The binder covers a mostly helical face of the target, where two tryptophans and several greasy side chains form a hydrophobic patch bordered by polar threonines and positively charged residues. The target is a transposase family protein from Desulfovibrionaceae, and the binder is a nanobody. No laboratory measurement supports what follows: the structures and the binding outcomes are all computed.

Target sequence: MKDTDLYFRILGLTEPWFVEAVELDTAEGRVDIRVEHGPGVRWFCPTCGRELACRDHAEPRVWRHLDTCQFKTFLHARIPRVDCPEHGVLQVNVPWAESKARFTILMERLIIDVLTECATVTGARRILRITWDEAWGVMERAVRRGRERKQSNPSRYLGVDEKAFRKGTTM
Starting binder sequence: QVQLQESGGGLVQAGGSLRLSCVASGRSISDNLVVWFRQAPGKERKFVAAIDAVGTDYAESVKGRFTISRDNAKNTVHLQMNSLKPEDTAVYYCHSIYLQLSESYWGKGTQVTVSS

The two are predicted to dock like this:
């Protein structure tokens, strides 16, 4: 099995996305994965869902994903932009990360689980090898999602809902 | 509900010192996470220092000059700021987050101005 095919499968990628390259740097302790898409792909306006052609791409971005053994793993991609007639030039959504996130969705779920189970943020950060600012960003998003769920589903939150963070489910 | 109130800001010359305090009411902050952030005009809010039950952490720009500490008996967290520089000029905010409760609290801020 090629390294690109392995990471395509374990990242859970589907068309139109594929893994172009996997680079291991043992000296820096990291794996870098380049994700690209095929030619002629049509995308969707993130605001209205209208199907549109690729206009261009944003600057290359990097997301930290779950570790590969002892190595930190980084996803690299250039997000397509579309020119929506009603909403202008916008970046499309990608399946592996929320907007403006520094982590993939799967890594963010692990970070939340560790933060929930550890006695302190200091301990959780050392296990995860993340900065304080990164931990705070993940916590702030988790709190926002939790508030939104309480407001839309009050009876669910009467007496039982702390567990939503502990199960690793989307907040 | 929790309320956080900062105090101790003011005008000071470069090289001087200030001690900020964050007093919590409505809930104990014993062993809870408390964070200082600062925000200069027109800029993003930036991390300064944090304290929890077992440790502290600092932004690189303030290490060795600032010290965060806690007085659980007074439900207060302090930020001792020494060797102040003009680039430390900002509104300083006290912040606490309760992840399991989906709760986040900010103080109103205290202005620190360091003149050259």
């Amino acid at each position: 099995m090629k390294d690109t095919d392995l990471y395509f499968r374990i990242l859970g990628l589907t068309e139109p996305w594929f893994v172009e390259a996997v680079e291991l740097d043992t000296a820096e302790g990291r794996v870098d994965i380049r994700v690209e898409h095929g030619p002629g792909v049509r995308w969707f306006c993130p605001t209205c869902g209208r199907e549109l052609a690729c206009r261009d791409h944003a600057e290359p971005r990097v997301w930290r994903h779950l570790d590969t053994c002892q190595f930190k793993t980084f996803l690299h991609a250039r997000i397509p932009r579309v020119d929506c007639p009603e909403h202008g030039v916008l970046q499309v959504n990608v399946p592996w990360a929320e907007s403006k996130a520094r982590f993939t969705i799967l890594m963010e779920r692990l970070i939340i689980d560790v933060l929930t189970e550890c006695a302190t943020v200091t301990g959780a950060r050392r296990i995860l090898r993340i900065t304080w600012d990164e931990a705070w960003g993940v916590m702030e998003r988790a709190v926002r999602r939790g508030r939104e769920r309480k407001q839309s589903n009050p009876s669910r939150y009467l007496g039982v809902d702390e567990k939503a963070f502990r199960k690793g489910t989307t907040m | 509900q929790v309320q956080l109130q900062e105090s101790g800001g003011g005008l000071v010359q470069a090289g001087g010192s200030l001690r900020l305090s964050c007093v919590a009411s409505g809930r104990s902050i014993s062993d809870n996470l408390v964070v200082w952030f600062r925000q200069a005009p027109g800029k993003e809010r930036k991390f300064v220092a944090a304290i929890d039950a077992v440790g502290t952490d600092y932004a690189e720009s303030v290490k060795g000059r600032f010290t965060i500490s806690r007085d659980n008996a007074k439900n207060t967290v302090h930020l001792q700021m020494n060797s102040l520089k003009p680039e430390d000029t900002a509104v300083y905010y006290c912040h606490s987050i309760y992840l399991q409760l989906s709760e986040s609290y900010w103080g109103k801020g205290t202005q620190v101005t360091v003149s050259s």

Numbers run sequentially along each chain. In the starting model, binder residues L33, V35, F47 and A50 meet the target's W132, while F37, H95 and W106 meet its W136. Binder D52 hydrogen-bonds around the target's V121 and T122, and the CDR3 loop reaches L115, M139 and the helix carrying R147 and K150. Each variant below is compared with the baseline, meaning the best design so far.

Q: Summarise the predicted binding consequence of the L99->F + Q100->H variant for the target. Both positions are in CDR3.

A: Enhanced binding is predicted, so both swaps join the baseline. Binder L99 touches the target's L115 and M139; F99 keeps both and adds T116, A142 and M171. Q100 hydrogen-bonds to the backbone of the target's T116, whereas H100 only makes contact there. The larger aromatic ring at 99 probably covers more of the greasy surface, but the swaps came together, so neither can claim the gain.

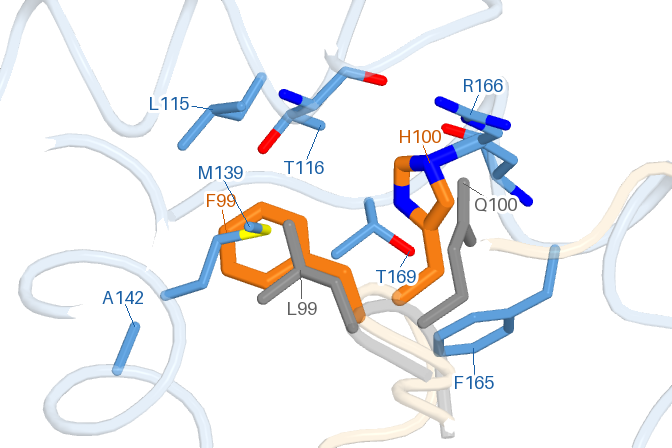
Close-up of L99->F + Q100->H, with old side chains gray, new ones orange and the target's residues, including L115, T116, M139 and A142, in blue. Dashes in these pictures mark polar contacts in a single prediction; the text counts only contacts that most of the models share.

Q: Determine whether the S104->H variant, late in CDR3, retains, exceeds or falls short of the baseline's predicted binding.

A: It falls far short of it, by prediction, and the baseline stands. Binder S104 hydrogen-bonds to the target's R147. The model finds no reliable placement for H104, so its contacts cannot be read. Histidine is much bulkier than serine, and a lack of room is a plausible reason.

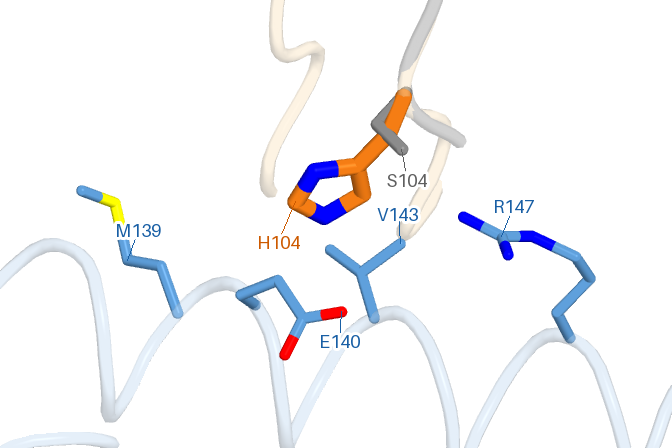
Close-up of S104->H, the variant laid onto the earlier design's pose, with the target's M139, E140, V143 and R147.

Q: Does D57->G, in CDR2, leave the predicted affinity of the binder intact?

A: No, affinity is predicted to increase, and G57 enters the baseline. That is surprising on paper: binder D57 forms a salt bridge with the target's R125, and G57 keeps only a faint contact with W132. Nearby, L33 gains the target's V121, and D52 trades T120 for W132. These shifts do not clearly explain the gain; the salt bridge may simply be worth little here.

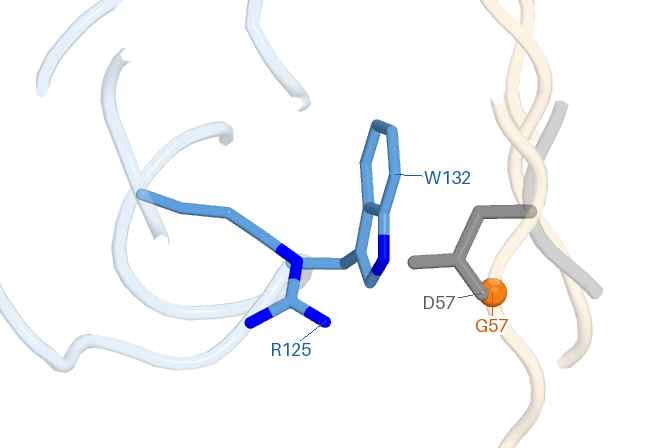
Close-up of D57->G, with the target's R125 and W132.

Q: I'd welcome your opinion on whether D52->E, in CDR2, pushes the predicted affinity of the binder up or down.

A: Down, by prediction, so D52 stays. The charge is unchanged, and E52 still hydrogen-bonds to the target's T122 and to the backbone of V121 and T122. It loses W132, however, while binder L33 loses V121 and V54 loses T122. Glutamate is longer than aspartate, and that extra length probably disturbs a close fit.

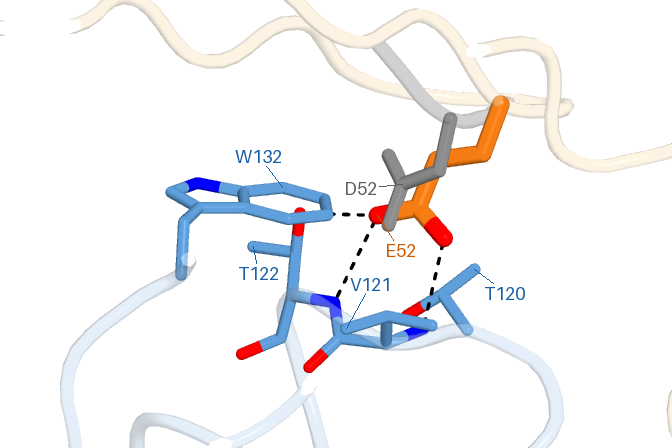
Close-up of D52->E, with the target's T120, V121, T122 and W132.

Q: Summarise the predicted binding consequence of the D52->L + F99->D variant, which alters CDR2 and CDR3 at once.

A: Greatly reduced binding is predicted, and the baseline is unchanged. Binder D52 supplies hydrogen bonds at the target's V121 and T122, and F99 covers L115, M139 and A142. Neither replacement is placed with any confidence. Leucine's side chain cannot hydrogen-bond, and aspartate puts a charge where a greasy ring sat, so either could plausibly do harm. The pair cannot say how the blame divides.

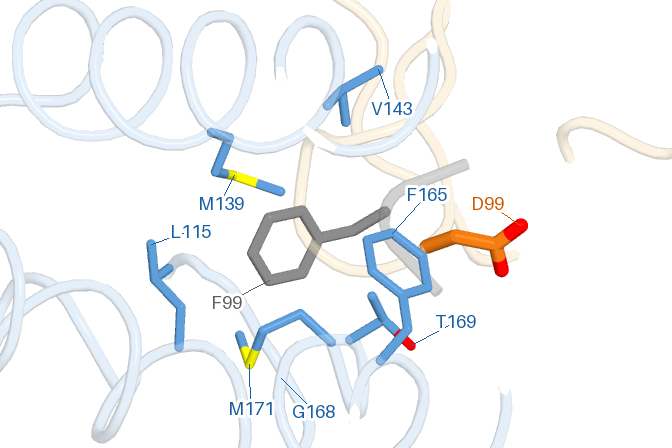
Close-up of F99->D, the variant laid onto the earlier design's pose, with the target's L115, M139, V143 and M171 among the residues drawn.

Q: Determine whether the H95->F variant, at the start of CDR3, retains, exceeds or falls short of the baseline's predicted binding.

A: It is predicted to fall far short, and H95 remains. Binder H95 both touches the target's W136 and hydrogen-bonds to it; F95 keeps the touch alone. The modelled pose also moves, costing I97 its contact with the target's M139 and L101 its backbone hydrogen bond to K150. Phenylalanine is aromatic too, so the missing hydrogen bond is the likelier cause.

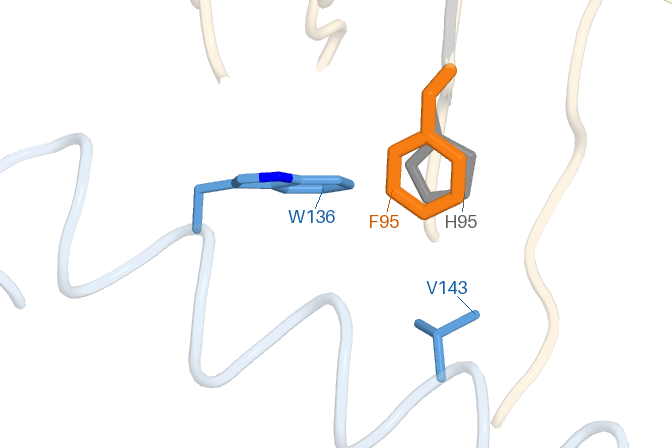
Close-up of H95->F, the old binder laid onto the new pose, with the target's W136 and V143.

Q: Does G55->Y, in CDR2, leave the predicted affinity of the binder intact?

A: No, affinity is predicted to drop sharply, and the baseline keeps G55. The glycine only grazes the target's T122 and W132, while Y55 makes fuller contact with T120 and T122. Meanwhile binder D52 loses W132 and V35 loses W136. Tyrosine is far larger than glycine, and its bulk may cost the neighbours more than its own contacts return.

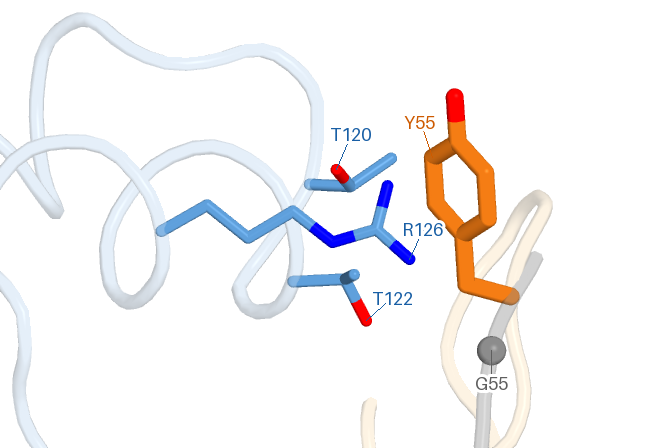
Close-up of G55->Y, with the target's T120, T122 and R126.

Q: I'd welcome your opinion on whether F99->L, in CDR3, pushes the predicted affinity of the binder up or down.

A: Down, by prediction, so F99 is retained. This restores the original residue at 99 while leaving H100 in place. Binder F99 reaches the target's L115, M139 and A142; L99 holds only M139. Leucine is greasy but smaller, so it probably covers less of the patch. The result supports phenylalanine in its own right at 99, though it says nothing about H100.

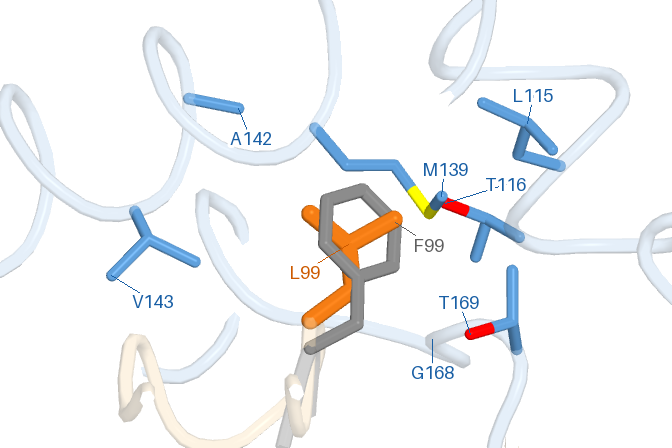
Close-up of F99->L, with the target's L115, T116, M139, A142 and V143 among the residues drawn.

Q: Summarise the predicted binding consequence of the F99->T variant for the target.

A: Greatly reduced binding is predicted, and the baseline holds. T99 has no lasting contact with the target, giving up L115, M139 and A142, and the modelled pose shifts. Threonine is both smaller and more polar than phenylalanine, a poor match, it seems, for a greasy surface.

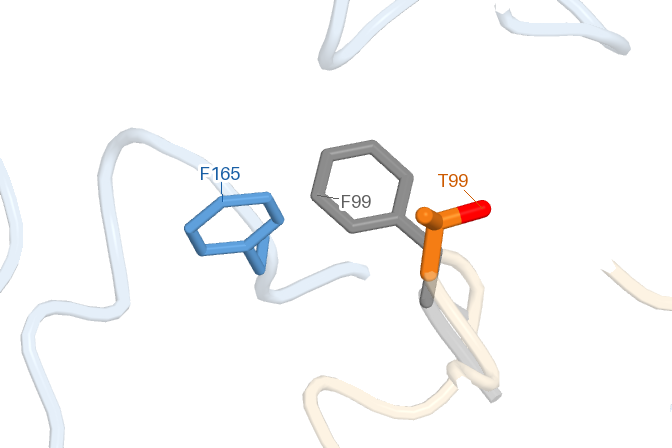
Close-up of F99->T, the old binder laid onto the new pose, with the target's F165.

Q: Determine whether the L33->R variant, in CDR1, retains, exceeds or falls short of the baseline's predicted binding.

A: It is expected to fall far short, so L33 stays. Binder L33 sits against the target's V121, W132 and M139, and the model cannot settle R33 anywhere with confidence. Arginine brings a positive charge to a mainly hydrophobic spot, which is probably costly.

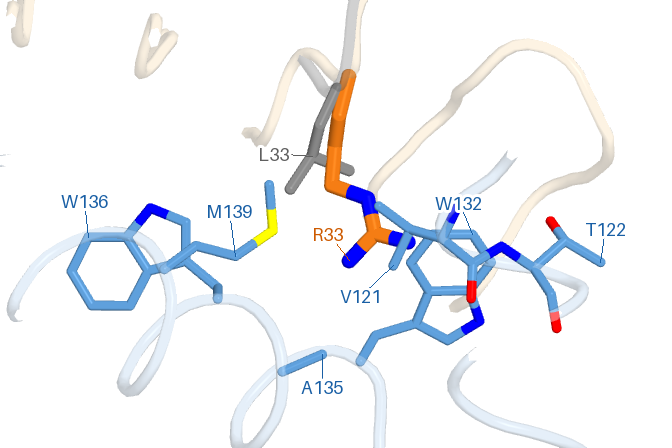
Close-up of L33->R, the variant laid onto the earlier design's pose, with the target's V121, W132, W136 and M139 among the residues drawn.

Q: Does F99->V, in CDR3, leave the predicted affinity of the binder intact?

A: No, affinity is predicted to drop, and F99 is kept again. V99 touches the target's M139 but not L115 or A142. Binder I97 picks up V143 yet loses W136, and S104 loses its hydrogen bond to E140. Valine is hydrophobic but small, so lost coverage is again the likely reason.

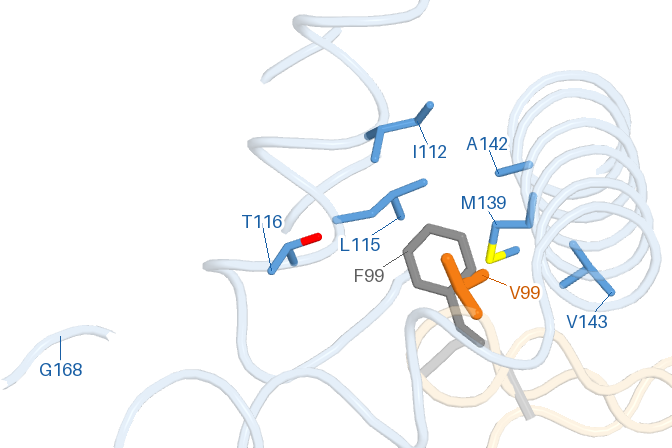
Close-up of F99->V, with the target's L115, T116, M139, A142 and V143 among the residues drawn.

Q: I'd welcome your opinion on whether E103->L, in CDR3, pushes the predicted affinity of the binder up or down.

A: Down, by prediction, and E103 remains. Its contacts are slight to begin with: E103 brushes the target's V143 and R147, and L103 brushes V143 alone. Losing a negative charge near the positive R147 may matter, although such thin contacts leave the explanation uncertain.

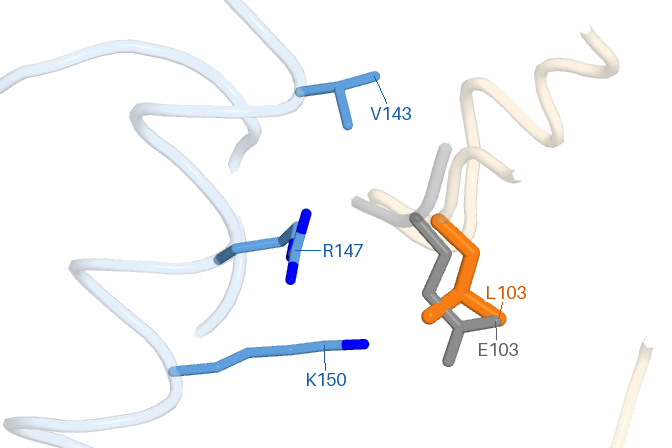
Close-up of E103->L, with the target's V143, R147 and K150.

Q: Summarise the predicted binding consequence of the S102->Y variant, also in CDR3.

A: Enhanced binding is predicted, and Y102 joins the baseline. Both the old serine and the new tyrosine rest against the target's G146, so the listed contacts do not account for the gain. Tyrosine's larger aromatic side chain may cover more surface there.

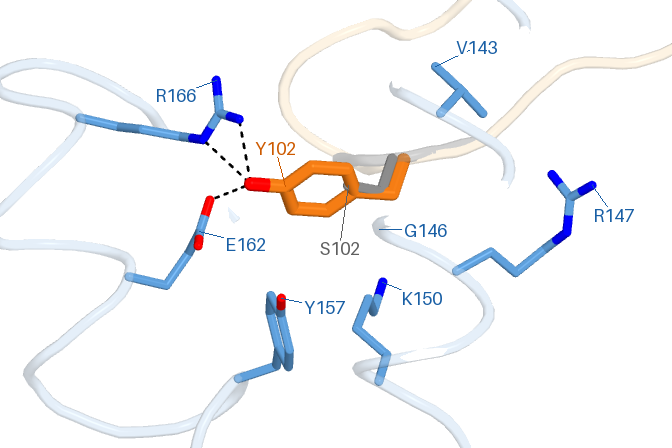
Close-up of S102->Y, with the target's V143, G146, R147 and K150 among the residues drawn.

Q: Determine whether the D52->E + G55->D variant, with both swaps in CDR2, retains, exceeds or falls short of the baseline's predicted binding.

A: It falls far short, by prediction, and neither swap is adopted. E52 keeps the hydrogen bonds at the target's V121 and T122 but loses W132. D55 gains a salt bridge with the target's R126, while the backbone hydrogen bond from G55 to T122 goes. Binder L33 also loses W136 and M139. A new salt bridge evidently does not rescue the pair, but this variant alone cannot apportion the damage.

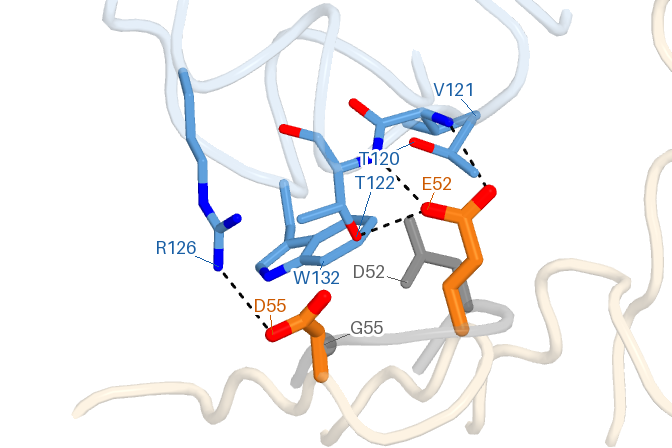
Close-up of D52->E + G55->D, with the target's T120, V121, T122, R126 and W132.

Q: Does D52->E + Y102->G, spanning CDR2 and CDR3, leave the predicted affinity of the binder intact?

A: No, affinity is predicted to drop sharply, and the baseline keeps D52 and Y102. E52 again holds its hydrogen bonds but loses the target's W132. G102 gives up G146 for a faint touch on F165, and the pose shifts. Glycine has no side chain to cover the surface, which may add to the loss, but the two effects are tangled.

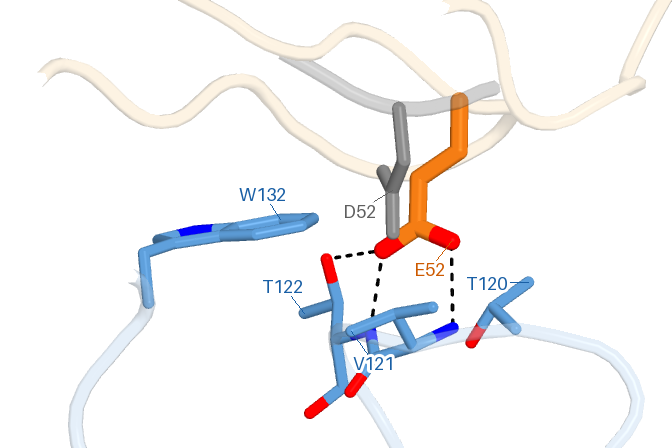
Close-up of D52->E, with the target's T120, V121, T122 and W132.

Q: I'd welcome your opinion on whether D52->E, alone on the present baseline, pushes the predicted affinity of the binder up or down.

A: Down, and by a large margin, according to the prediction; D52 stays. E52 keeps its hydrogen bonds and even W132, yet binder L33 loses the target's V121, V54 loses T122, and G55 loses its backbone hydrogen bond to T122. The longer side chain probably unsettles its surroundings. This swap is enough by itself to produce a large predicted loss.

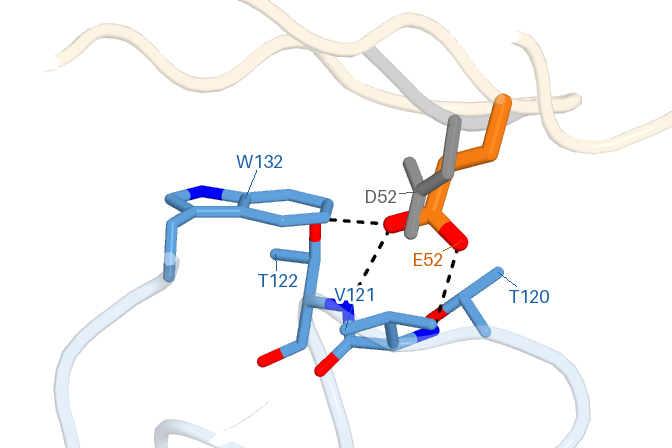
Close-up of D52->E on the later baseline, with the target's T120, V121, T122 and W132.

Q: Summarise the predicted binding consequence of the G55->D variant, tested alone.

A: Essentially unaltered binding is predicted, so the baseline keeps G55. D55 touches the target's T122 and forms a salt bridge with R126, but the backbone hydrogen bond to T122 disappears. Gain and loss may roughly cancel.

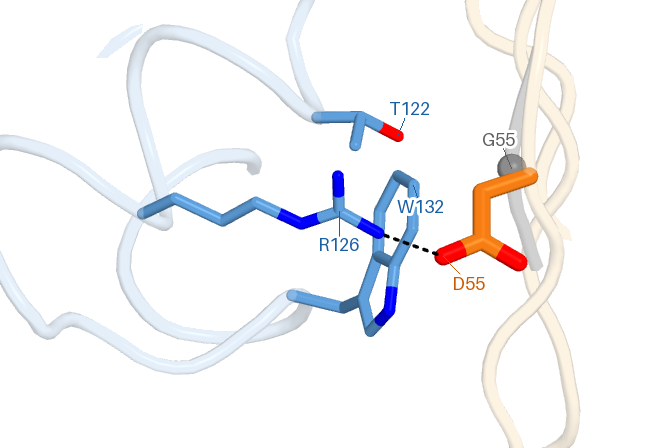
Close-up of G55->D, with the target's T122, R126 and W132.

The best design overall carries L99->F, Q100->H, D57->G and S102->Y, and is predicted to bind far better than the start: QVQLQESGGGLVQAGGSLRLSCVASGRSISDNLVVWFRQAPGKERKFVAAIDAVGTGYAESVKGRFTISRDNAKNTVHLQMNSLKPEDTAVYYCHSIYFHLYESYWGKGTQVTVSS

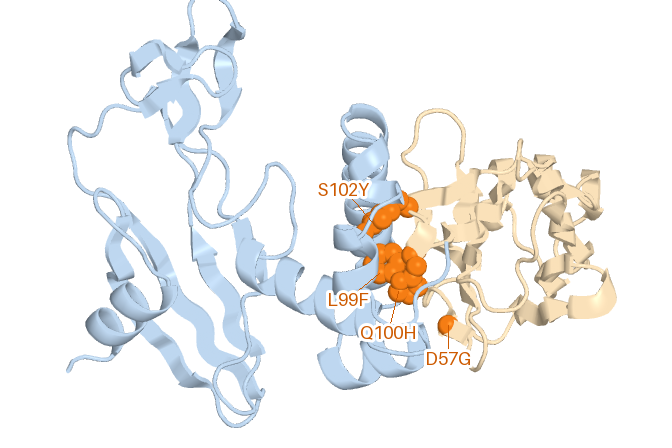
The whole final complex, target pale blue and binder pale orange, with the side chains that differ from the start as orange spheres.

Q: What does this target want from a binder?

A: The predictions favor a greasy centre with precise polar contacts around it. At 99, a large aromatic suits the target's L115, M139 and A142: leucine, valine and threonine all fare worse. At 33, leucine suits the patch around W132 and M139, and arginine should be avoided. H95 appears to need its hydrogen bond to W136 as well as its ring.

At 52, aspartate is favored for T122 and the nearby backbone; glutamate loses every time, while leucine was tried only alongside another swap. Position 55 tolerates glycine or aspartate but not bulky tyrosine, and 57 prefers glycine to aspartate despite the lost salt bridge. In CDR3, tyrosine beats serine at 102, E103 is better than leucine, and S104 is better than histidine. H100 remains unproven, since it was never tested apart from F99.

The broader lesson is to match size and polarity to each spot, and not to assume that an added contact or salt bridge will improve predicted binding.